# Reviewing a nanobody interface with YolD-like protein

The surface of YolD-like protein that the nanobody covered ran along a glutamate-rich helix and onto neighboring strands, mixing charged side chains with hydrophobic ones.

Target sequence: MAKAKVAKRPTRDEFELEELGNQLVDAKNEDSEILLTVWGRSEQVRGVIVNMDSRTRLVHVQDAEVLNKVPFMDIMRVDYPRD

Starting nanobody: QVQLQESGGGLVAAGGSLRLSCAASGNIDSIYRMGWYRQAPGKERELVASIHILLPPRYADSVKGRFTISRDNAKNTVYLAMASLKPEDTAVYYCAAQAASGSGRRRRRRDSYDYWGQGTQVTVSS

Predicted structure:
């Protein structure tokens, strides 16, 4: 039997990506804790943005002693924790 | 306050190359987007290239493949490398920057910039 097709990351236009980028900029500027929904991951990435590397386009999210480096293009949604 | 200082303009023959620089100073910690605009005599100011800290560079169709925008984060300086210059590229080139506001999650217009440089003349002779 043929294997299932690999799911593709959704295409977002320039306006949608700019809006997402601005949300991340705002979150970093406020030092807000955030939850990131990341393409290809079943669990959200939680923490505070401590760096945004424009060369690699990686967003650095710190959660206690854990640093997650998340490609911007893989971030699907930014939420704020309720608790 | 942010101050933008352009440099690198001048006169160049068609087919030549030029590199513009834009140094940002002042309260620069929250600058997240910088770009180059140009205005030729009798024409409206138009976007040439822009760079958001998280997005790929964006270019006007008329300059794609010939111009390259880049940023040196350590110096808060943006460059516009211009190659294969044409007489139609003759214009005053302006640097622009957008900073994150201190008031939080505001909707921003895509083409709205807070700060502008004084402009630098680029003249391409035929």
């Amino acid at each position: 039997m043929a294997k299932a097709k690999v799911a593709k990351r959704p295409t977002r236009d320039e306006f949608e990506l700019e809006e997402l980028g601005n949300q991340l900029v705002d979150a970093k500027n406020e030092d807000s804790e955030i939850l990131l929904t990341v393409w290809g991951r079943s669990e959200q990435v939680r923490g505070v943005i401590v760096n945004m590397d424009s060369r690699t386009r990686l967003v650095h999210v710190q959660d206690a002693e854990v640093l997650n480096k998340v490609p911007f293009m893989d971030i699907m949604r930014v939420d704020y924790p309720r608790d | 306050q942010v101050q933008l200082q352009e440099s690198g303009g001048g006169l160049v023959a068609a087919g030549g190359s030029l590199r513009l620089s834009c140094a940002a100073s002042g309260n620069i910690d929250s600058i997240y987007r910088m770009g180059w605009y140009r205005q030729a005599p009798g024409k409206e100011r138009e976007l040439v290239a822009s760079i958001h800290i998280l997005l790929p560079p964006r270019y006007a169709d008329s300059v794609k493949g010939r111009f390259t925008i880049s940023r040196d984060n350590a110096k808060n300086t943006v460059y516009l490398a211009m190659a294969s210059l044409k007489p139609e590229d003759t214009a005053v080139y302006y640097c622009a920057a957008q900073a994150a506001s201190g008031s939080g999650r505001r909707r921003r217009r895509r083409d709205s910039y807070d700060y502008w440089g004084q402009g630098t003349q680029v003249t391409v002779s035929s």

All structures and outcomes here were model predictions, and none was checked by experiment. Numbering runs sequentially along each chain, without an antibody scheme. Every mutation was in the nanobody, and each design was compared with the best so far, called the working design.

## 1. Positions 33, 105 and 107

The first design changed Arg33 to Tyr in CDR1, and Arg105 to Lys and Arg107 to Glu in CDR3. Arg33 had formed a salt bridge with target Glu18, Arg105 had paired with target Glu30 and rested on Tyr80, and Arg107 had grazed target Glu19.

The design ranked lower, and its placement was uncertain. Removing positive charge and adding negative charge beside an acidic helix may have been responsible.

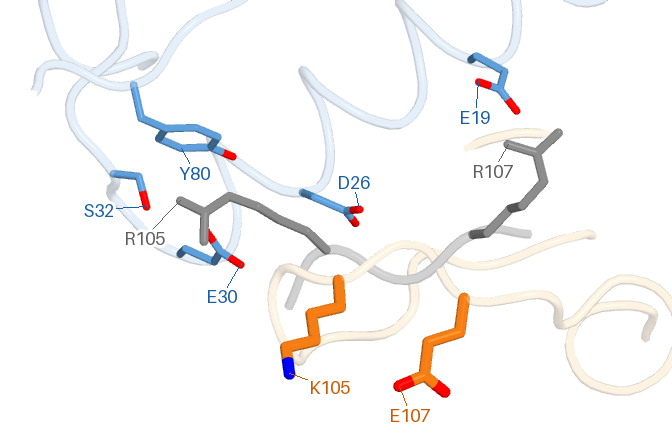
Arg105 to Lys and Arg107 to Glu are shown with target Glu19, Glu30 and Tyr80, with old side chains gray, new ones orange and target residues blue. In every panel, a dashed line is a polar contact in that particular model; the text counts only contacts that most of the models share.

## 2. Positions 33, 55 and 58

Arg33 to Gln, at the Glu18 salt bridge, came with Leu55 to Phe and Arg58 to Val in CDR2. Leu55 had packed against target Leu17, Glu18 and Phe72, with a backbone hydrogen bond to target Arg57. Arg58 had lain against target Glu14.

The combination was computed to be unfavorable and gave no reliable pose. Lost charge or crowding by the phenyl ring could each have explained it.

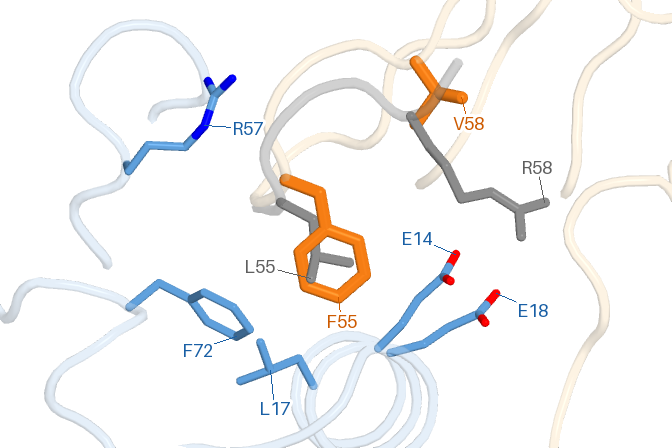
Leu55 to Phe and Arg58 to Val appear with target Glu14, Leu17, Glu18 and Phe72.

## 3. Positions 55, 101 and 105

This design combined Leu55 to Lys with Ser101 to His and Arg105 to Val in CDR3. Leu55 had sat against target Leu17 and Phe72, Ser101 had brushed target Asn29, and Arg105 had reached target Glu30 and Tyr80.

The modelled interface deteriorated sharply, leaving no trustworthy placement. A charge in the hydrophobic site at 55 was a plausible cause, though it was not tested alone.

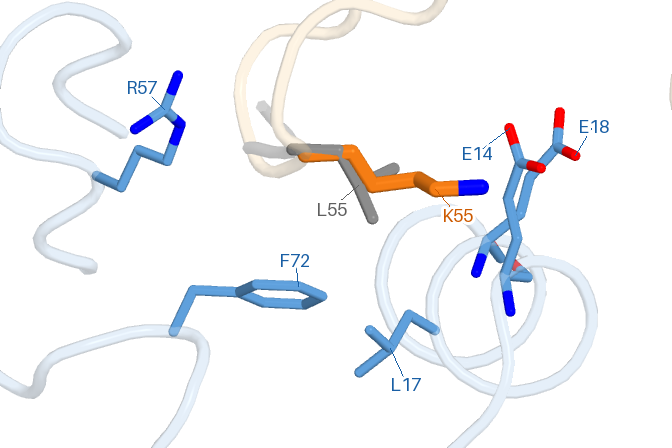
Leu55 to Lys is overlaid on the earlier pose near target Leu17, Glu18 and Phe72.

## 4. Positions 101, 102 and 110

CDR3 received Ser101 to Pro, Gly102 to Tyr and Arg110 to Gln. The serine and glycine had only skimmed target Asn29, while Arg110 had paired with target Glu14 and packed against Phe15 and Glu18.

This set ranked lower, and its contacts could not be assigned. Adding proline and removing glycine may have restricted the loop's shape.

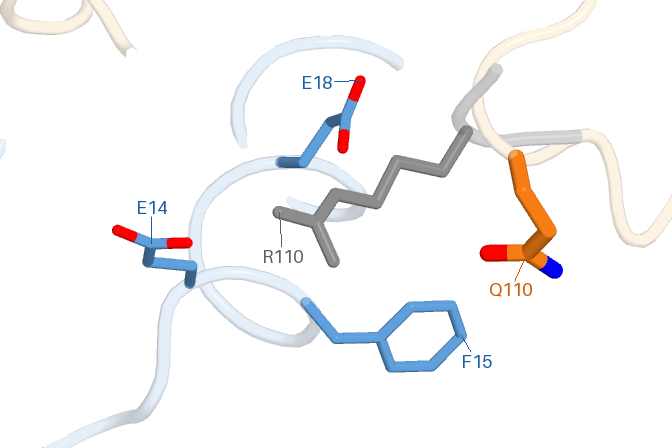
Arg110 to Gln is drawn with target Glu14, Phe15 and Glu18.

## 5. Position 98

Gln98 to Arg altered a CDR3 residue that had made no consistent contact with the target.

The mutation was computed to be unfavorable, with no dependable pose. The contacts offered no explanation, but extra positive charge was evidently not enough to help.

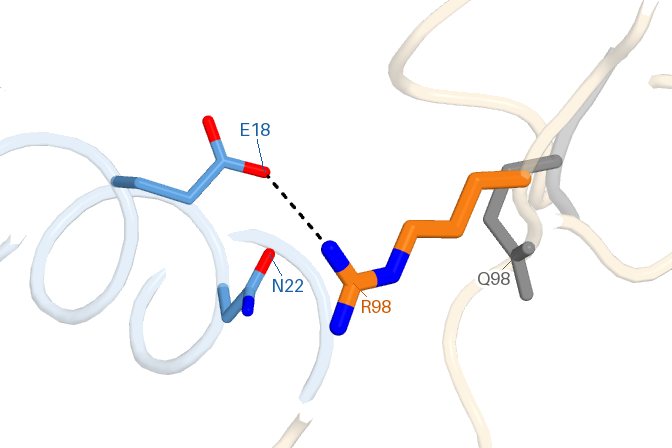
Gln98 to Arg is shown beside target Glu18 and Asn22.

## 6. Position 32

Tyr32 to Ile replaced a CDR1 ring that had rested on target Val25.

The modelled interface deteriorated, and the nanobody's position became unclear. Since isoleucine is also hydrophobic, the site probably depended on tyrosine's shape, reach or hydroxyl.

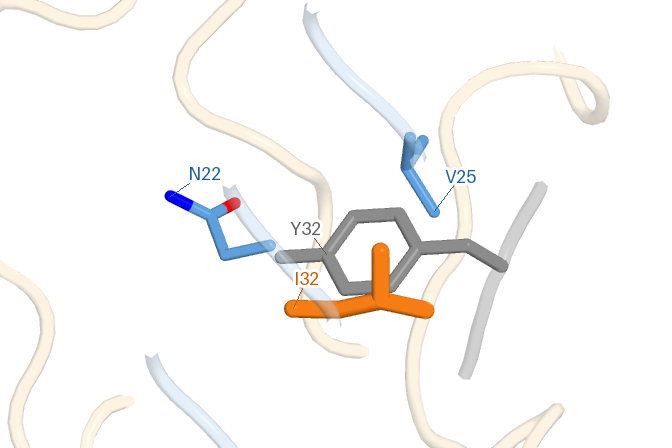
Tyr32 to Ile appears with target Asn22 and Val25.

## 7. Position 33

Arg33 to Lys exchanged one basic residue for another at the salt bridge with target Glu18.

It ranked higher and became the working design. Lys33 kept the salt bridge, while binder Leu54 gained a backbone hydrogen bond to target Arg57 and binder Arg110 stopped packing on Glu18. The slimmer charged group may have let CDR2 settle more closely.

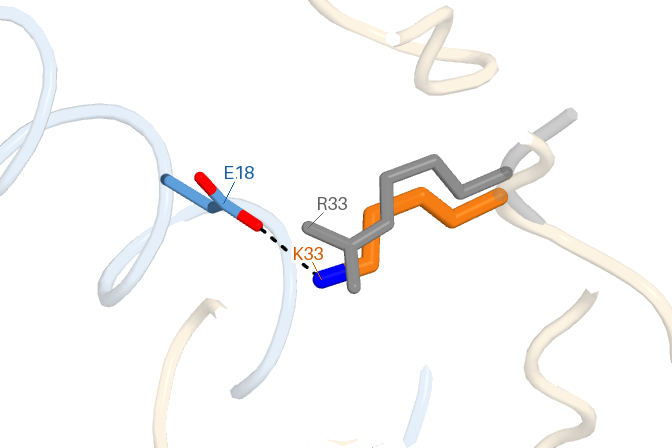
Arg33 to Lys is drawn with target Glu18.

## 8. Position 110

Arg110 to Ile changed a CDR3 residue that, in the working design, packed against target Phe15.

The ranking was essentially unchanged, and the mutation was set aside. Ile110 lay against Phe15 and Glu18, suggesting that nonpolar packing could serve here as well as a charged side chain.

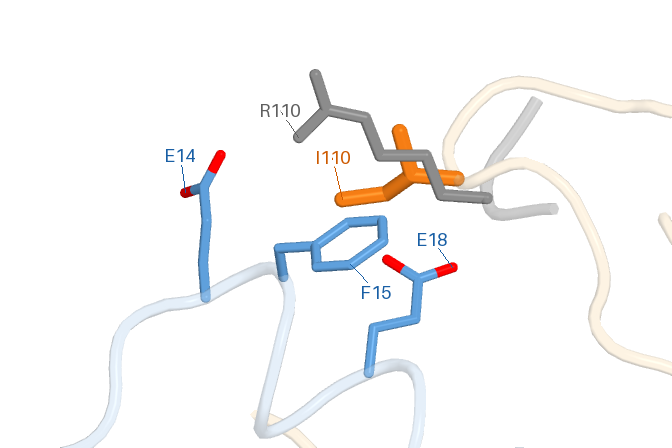
Arg110 to Ile is shown with target Glu14, Phe15 and Glu18.

## 9. Positions 33, 55 and 105

Lys33 to Phe, Leu55 to Pro and Arg105 to His came together. The old residues had supplied, respectively, the salt bridge to target Glu18, contacts with target Leu17, Phe72 and Arg57, and packing on target Tyr80.

The result was computed to be unfavorable and yielded no settled pose. Phenylalanine could not form the salt bridge, and proline may have distorted CDR2, but their effects were not separated.

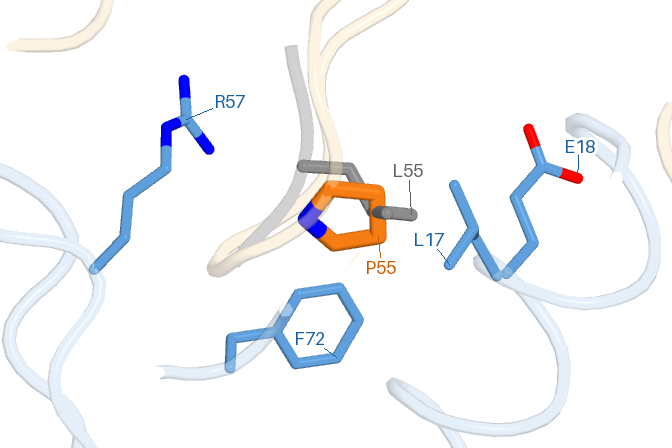
Leu55 to Pro appears among target Leu17, Glu18, Arg57 and Phe72.

## 10. Positions 55, 56 and 105

Leu55 to Trp and Pro56 to Ile in CDR2 accompanied Arg105 to Tyr. Leu55 had nestled against target Leu17 and Phe72, Pro56 had lightly touched target Arg57, and Arg105 had rested on target Tyr80.

The design ranked lower and could not be placed reliably. Tryptophan may have been too bulky, or the loop may have needed its proline.

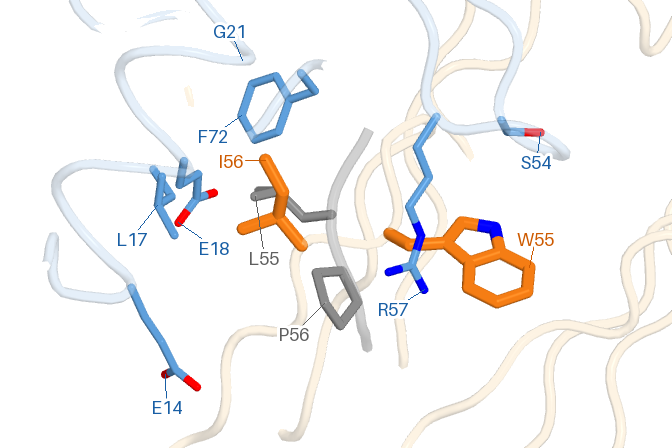
Leu55 to Trp and Pro56 to Ile are drawn with target Leu17, Glu18, Arg57 and Phe72.

## 11. Position 105

Arg105 to Trp was made alone, at the contact with target Tyr80.

The modelled interface held about level, so the working design stayed. Trp105 found no lasting partner, and binder Ile53 shifted its packing from target Met52 to Ser54. The Tyr80 contact therefore seemed dispensable.

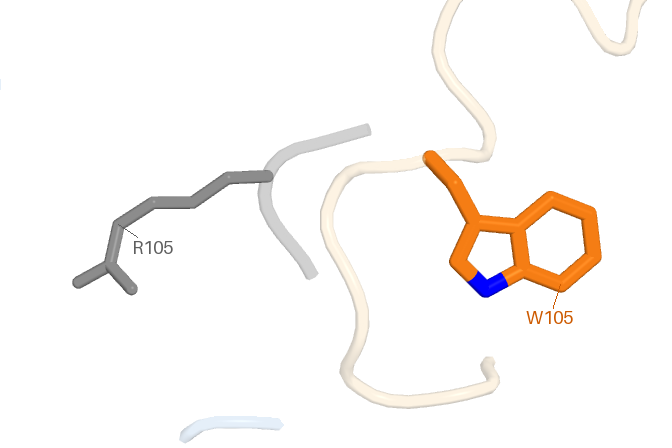
Arg105 to Trp is shown with the old binder laid onto the new pose and no target residue close enough to draw.

## 12. Position 55

Leu55 to Val shortened the side chain that had packed on target Leu17, Glu18 and Phe72.

The modelled interface improved, and the mutation was carried forward. Val55 kept that packing, although the position's backbone hydrogen bond to target Arg57 was lost. Binder Ile53 added contact with target Ser54, and binder Pro56 with target Met73. A compact hydrophobic residue probably seated the loop better, consistent with the lower ranks of designs carrying Phe, Trp, Lys or Pro here.

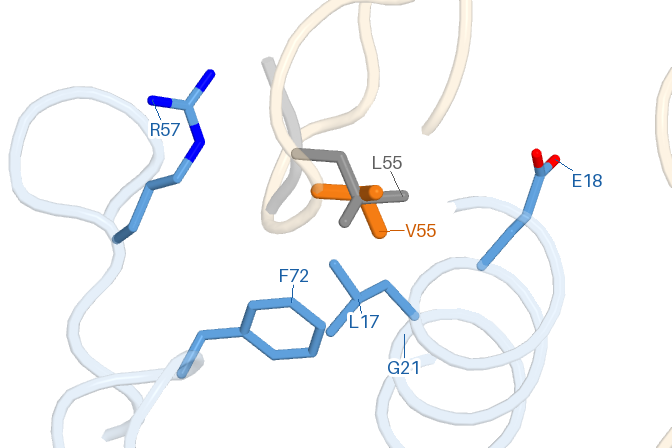
Leu55 to Val appears with target Leu17, Glu18, Gly21 and Phe72.

## 13. Positions 34, 53 and 110

This design joined Met34 to Phe in CDR1, Ile53 to Val in CDR2 and Arg110 to Ile. Met34 had lacked a regular target contact, Ile53 had packed on target Met52 and Ser54, and Arg110 on target Phe15.

The combination was computed to be favorable, and all three mutations were kept. Phe34 stayed off the interface, Val53 retained both partners, and Ile110 touched Phe15 and Glu18. Ile110 had earlier been neutral alone, so subtler packing at 34 or 53 may have contributed, but the contacts did not reveal the cause.

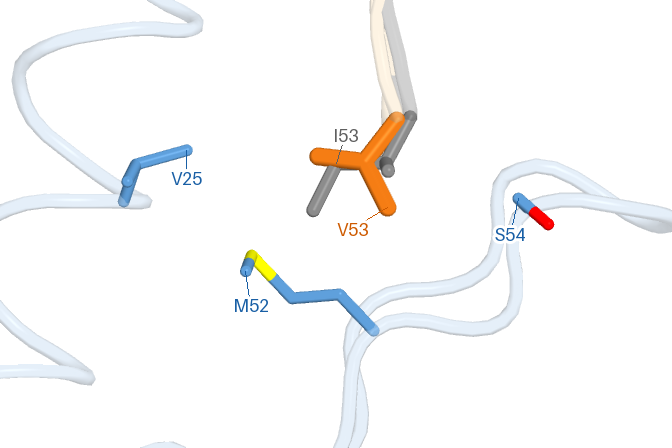
Ile53 to Val is drawn with target Val25, Met52 and Ser54.

## 14. Positions 57, 98 and 100

Pro57 to Ile in CDR2 was combined with Gln98 to Arg and Ala100 to Pro in CDR3. Binder Pro57 had grazed target Arg57, Gln98 had had no stable partner, and Ala100 had packed on target Asn29.

This ranked higher and replaced the working design. Ile57 still only grazed target Arg57, and Arg98 brushed target Asn22, while Pro100 covered target Val25 as well as Asn29. Binder Ser101 gained a backbone hydrogen bond to target Asp26, and binder Lys33 added packing on Glu18. Proline may have steadied CDR3 against the helix, though no mutation could be credited individually. Arg98 had been unfavorable alone in the starting design, so it was either offset here or dependent on its surroundings.

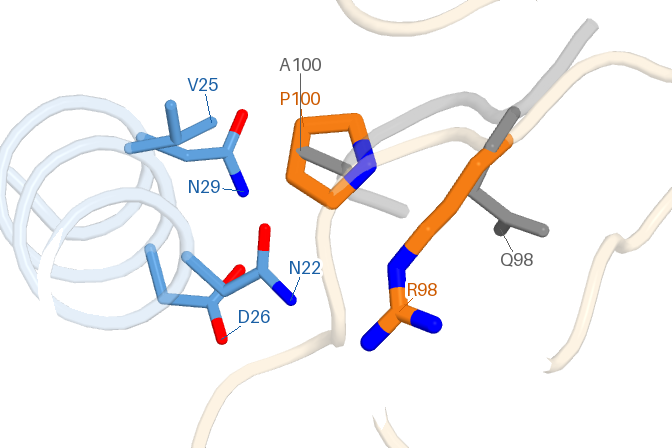
Ala100 to Pro and Gln98 to Arg are shown with target Asn22, Val25, Asp26 and Asn29.

## 15. Position 107

Arg107 to Pro changed a CDR3 residue that by then just reached target Gln23.

The mutation was computed to be roughly neutral and was not adopted. Pro107 made no persistent contact, so the arginine's glancing touch had probably contributed little.

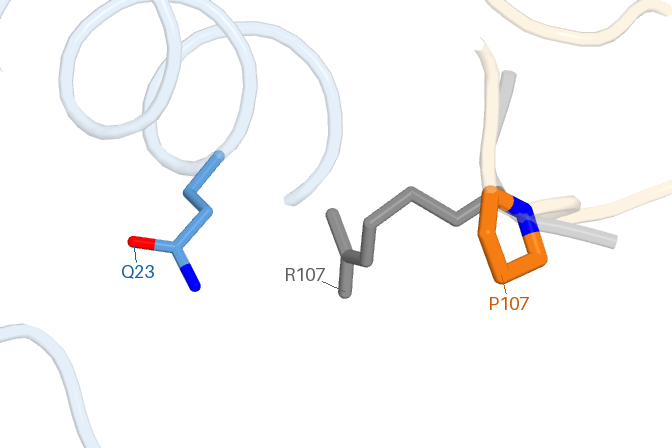
Arg107 to Pro appears with target Gln23.

## 16. Position 32

Tyr32 to Lys replaced a residue that had hydrogen-bonded to target Asn22 and packed against Asn22 and Val25.

The design ranked far lower, with no credible pose. Like isoleucine before it, lysine lacked the ring and hydroxyl that appeared to suit this uncharged patch.

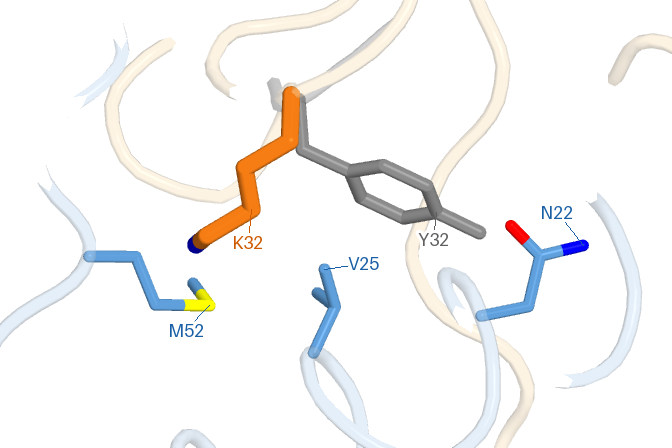
Tyr32 to Lys is overlaid on the earlier pose beside target Asn22, Val25 and Met52.

## What the predictions favored

Design 14 was the best overall, ranking far above the start with a confidently modelled interface. It carried Arg33 to Lys, Met34 to Phe, Ile53 to Val, Leu55 to Val, Pro57 to Ile, Gln98 to Arg, Ala100 to Pro and Arg110 to Ile.

Final nanobody: QVQLQESGGGLVAAGGSLRLSCAASGNIDSIYKFGWYRQAPGKERELVASIHVLVPIRYADSVKGRFTISRDNAKNTVYLAMASLKPEDTAVYYCAARAPSGSGRRRRRIDSYDYWGQGTQVTVSS

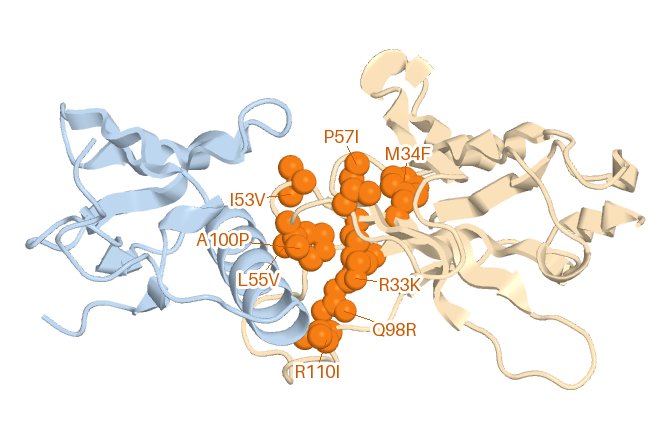
The final complex shows the target in pale blue and the binder in pale orange, with side chains that differ from the start as orange spheres.

The predictions favored an aliphatic CDR2 tip. Binder Val53, Leu54, Val55 and Pro56 together covered target Leu17, Leu24, Met52, Val59, Phe72 and Met73, with backbone hydrogen bonds to target Arg57 securing the loop. Beside it, binder Lys33 and Arg58 supplied positive charge to target Glu18, and Arg58 also paired with Glu14. Binder Tyr32 and His52 hydrogen-bonded to target Asn22. In CDR3, nonpolar Pro100 and Ile110 rested on target Val25 and Phe15, respectively, while positions 105 and 107 looked more permissive.

The clearest change to avoid was replacing Tyr32. The predictions also disfavored designs with an uncharged residue at 33, or an aromatic, lysine or proline at 55, although those mutations were only ever tried alongside others.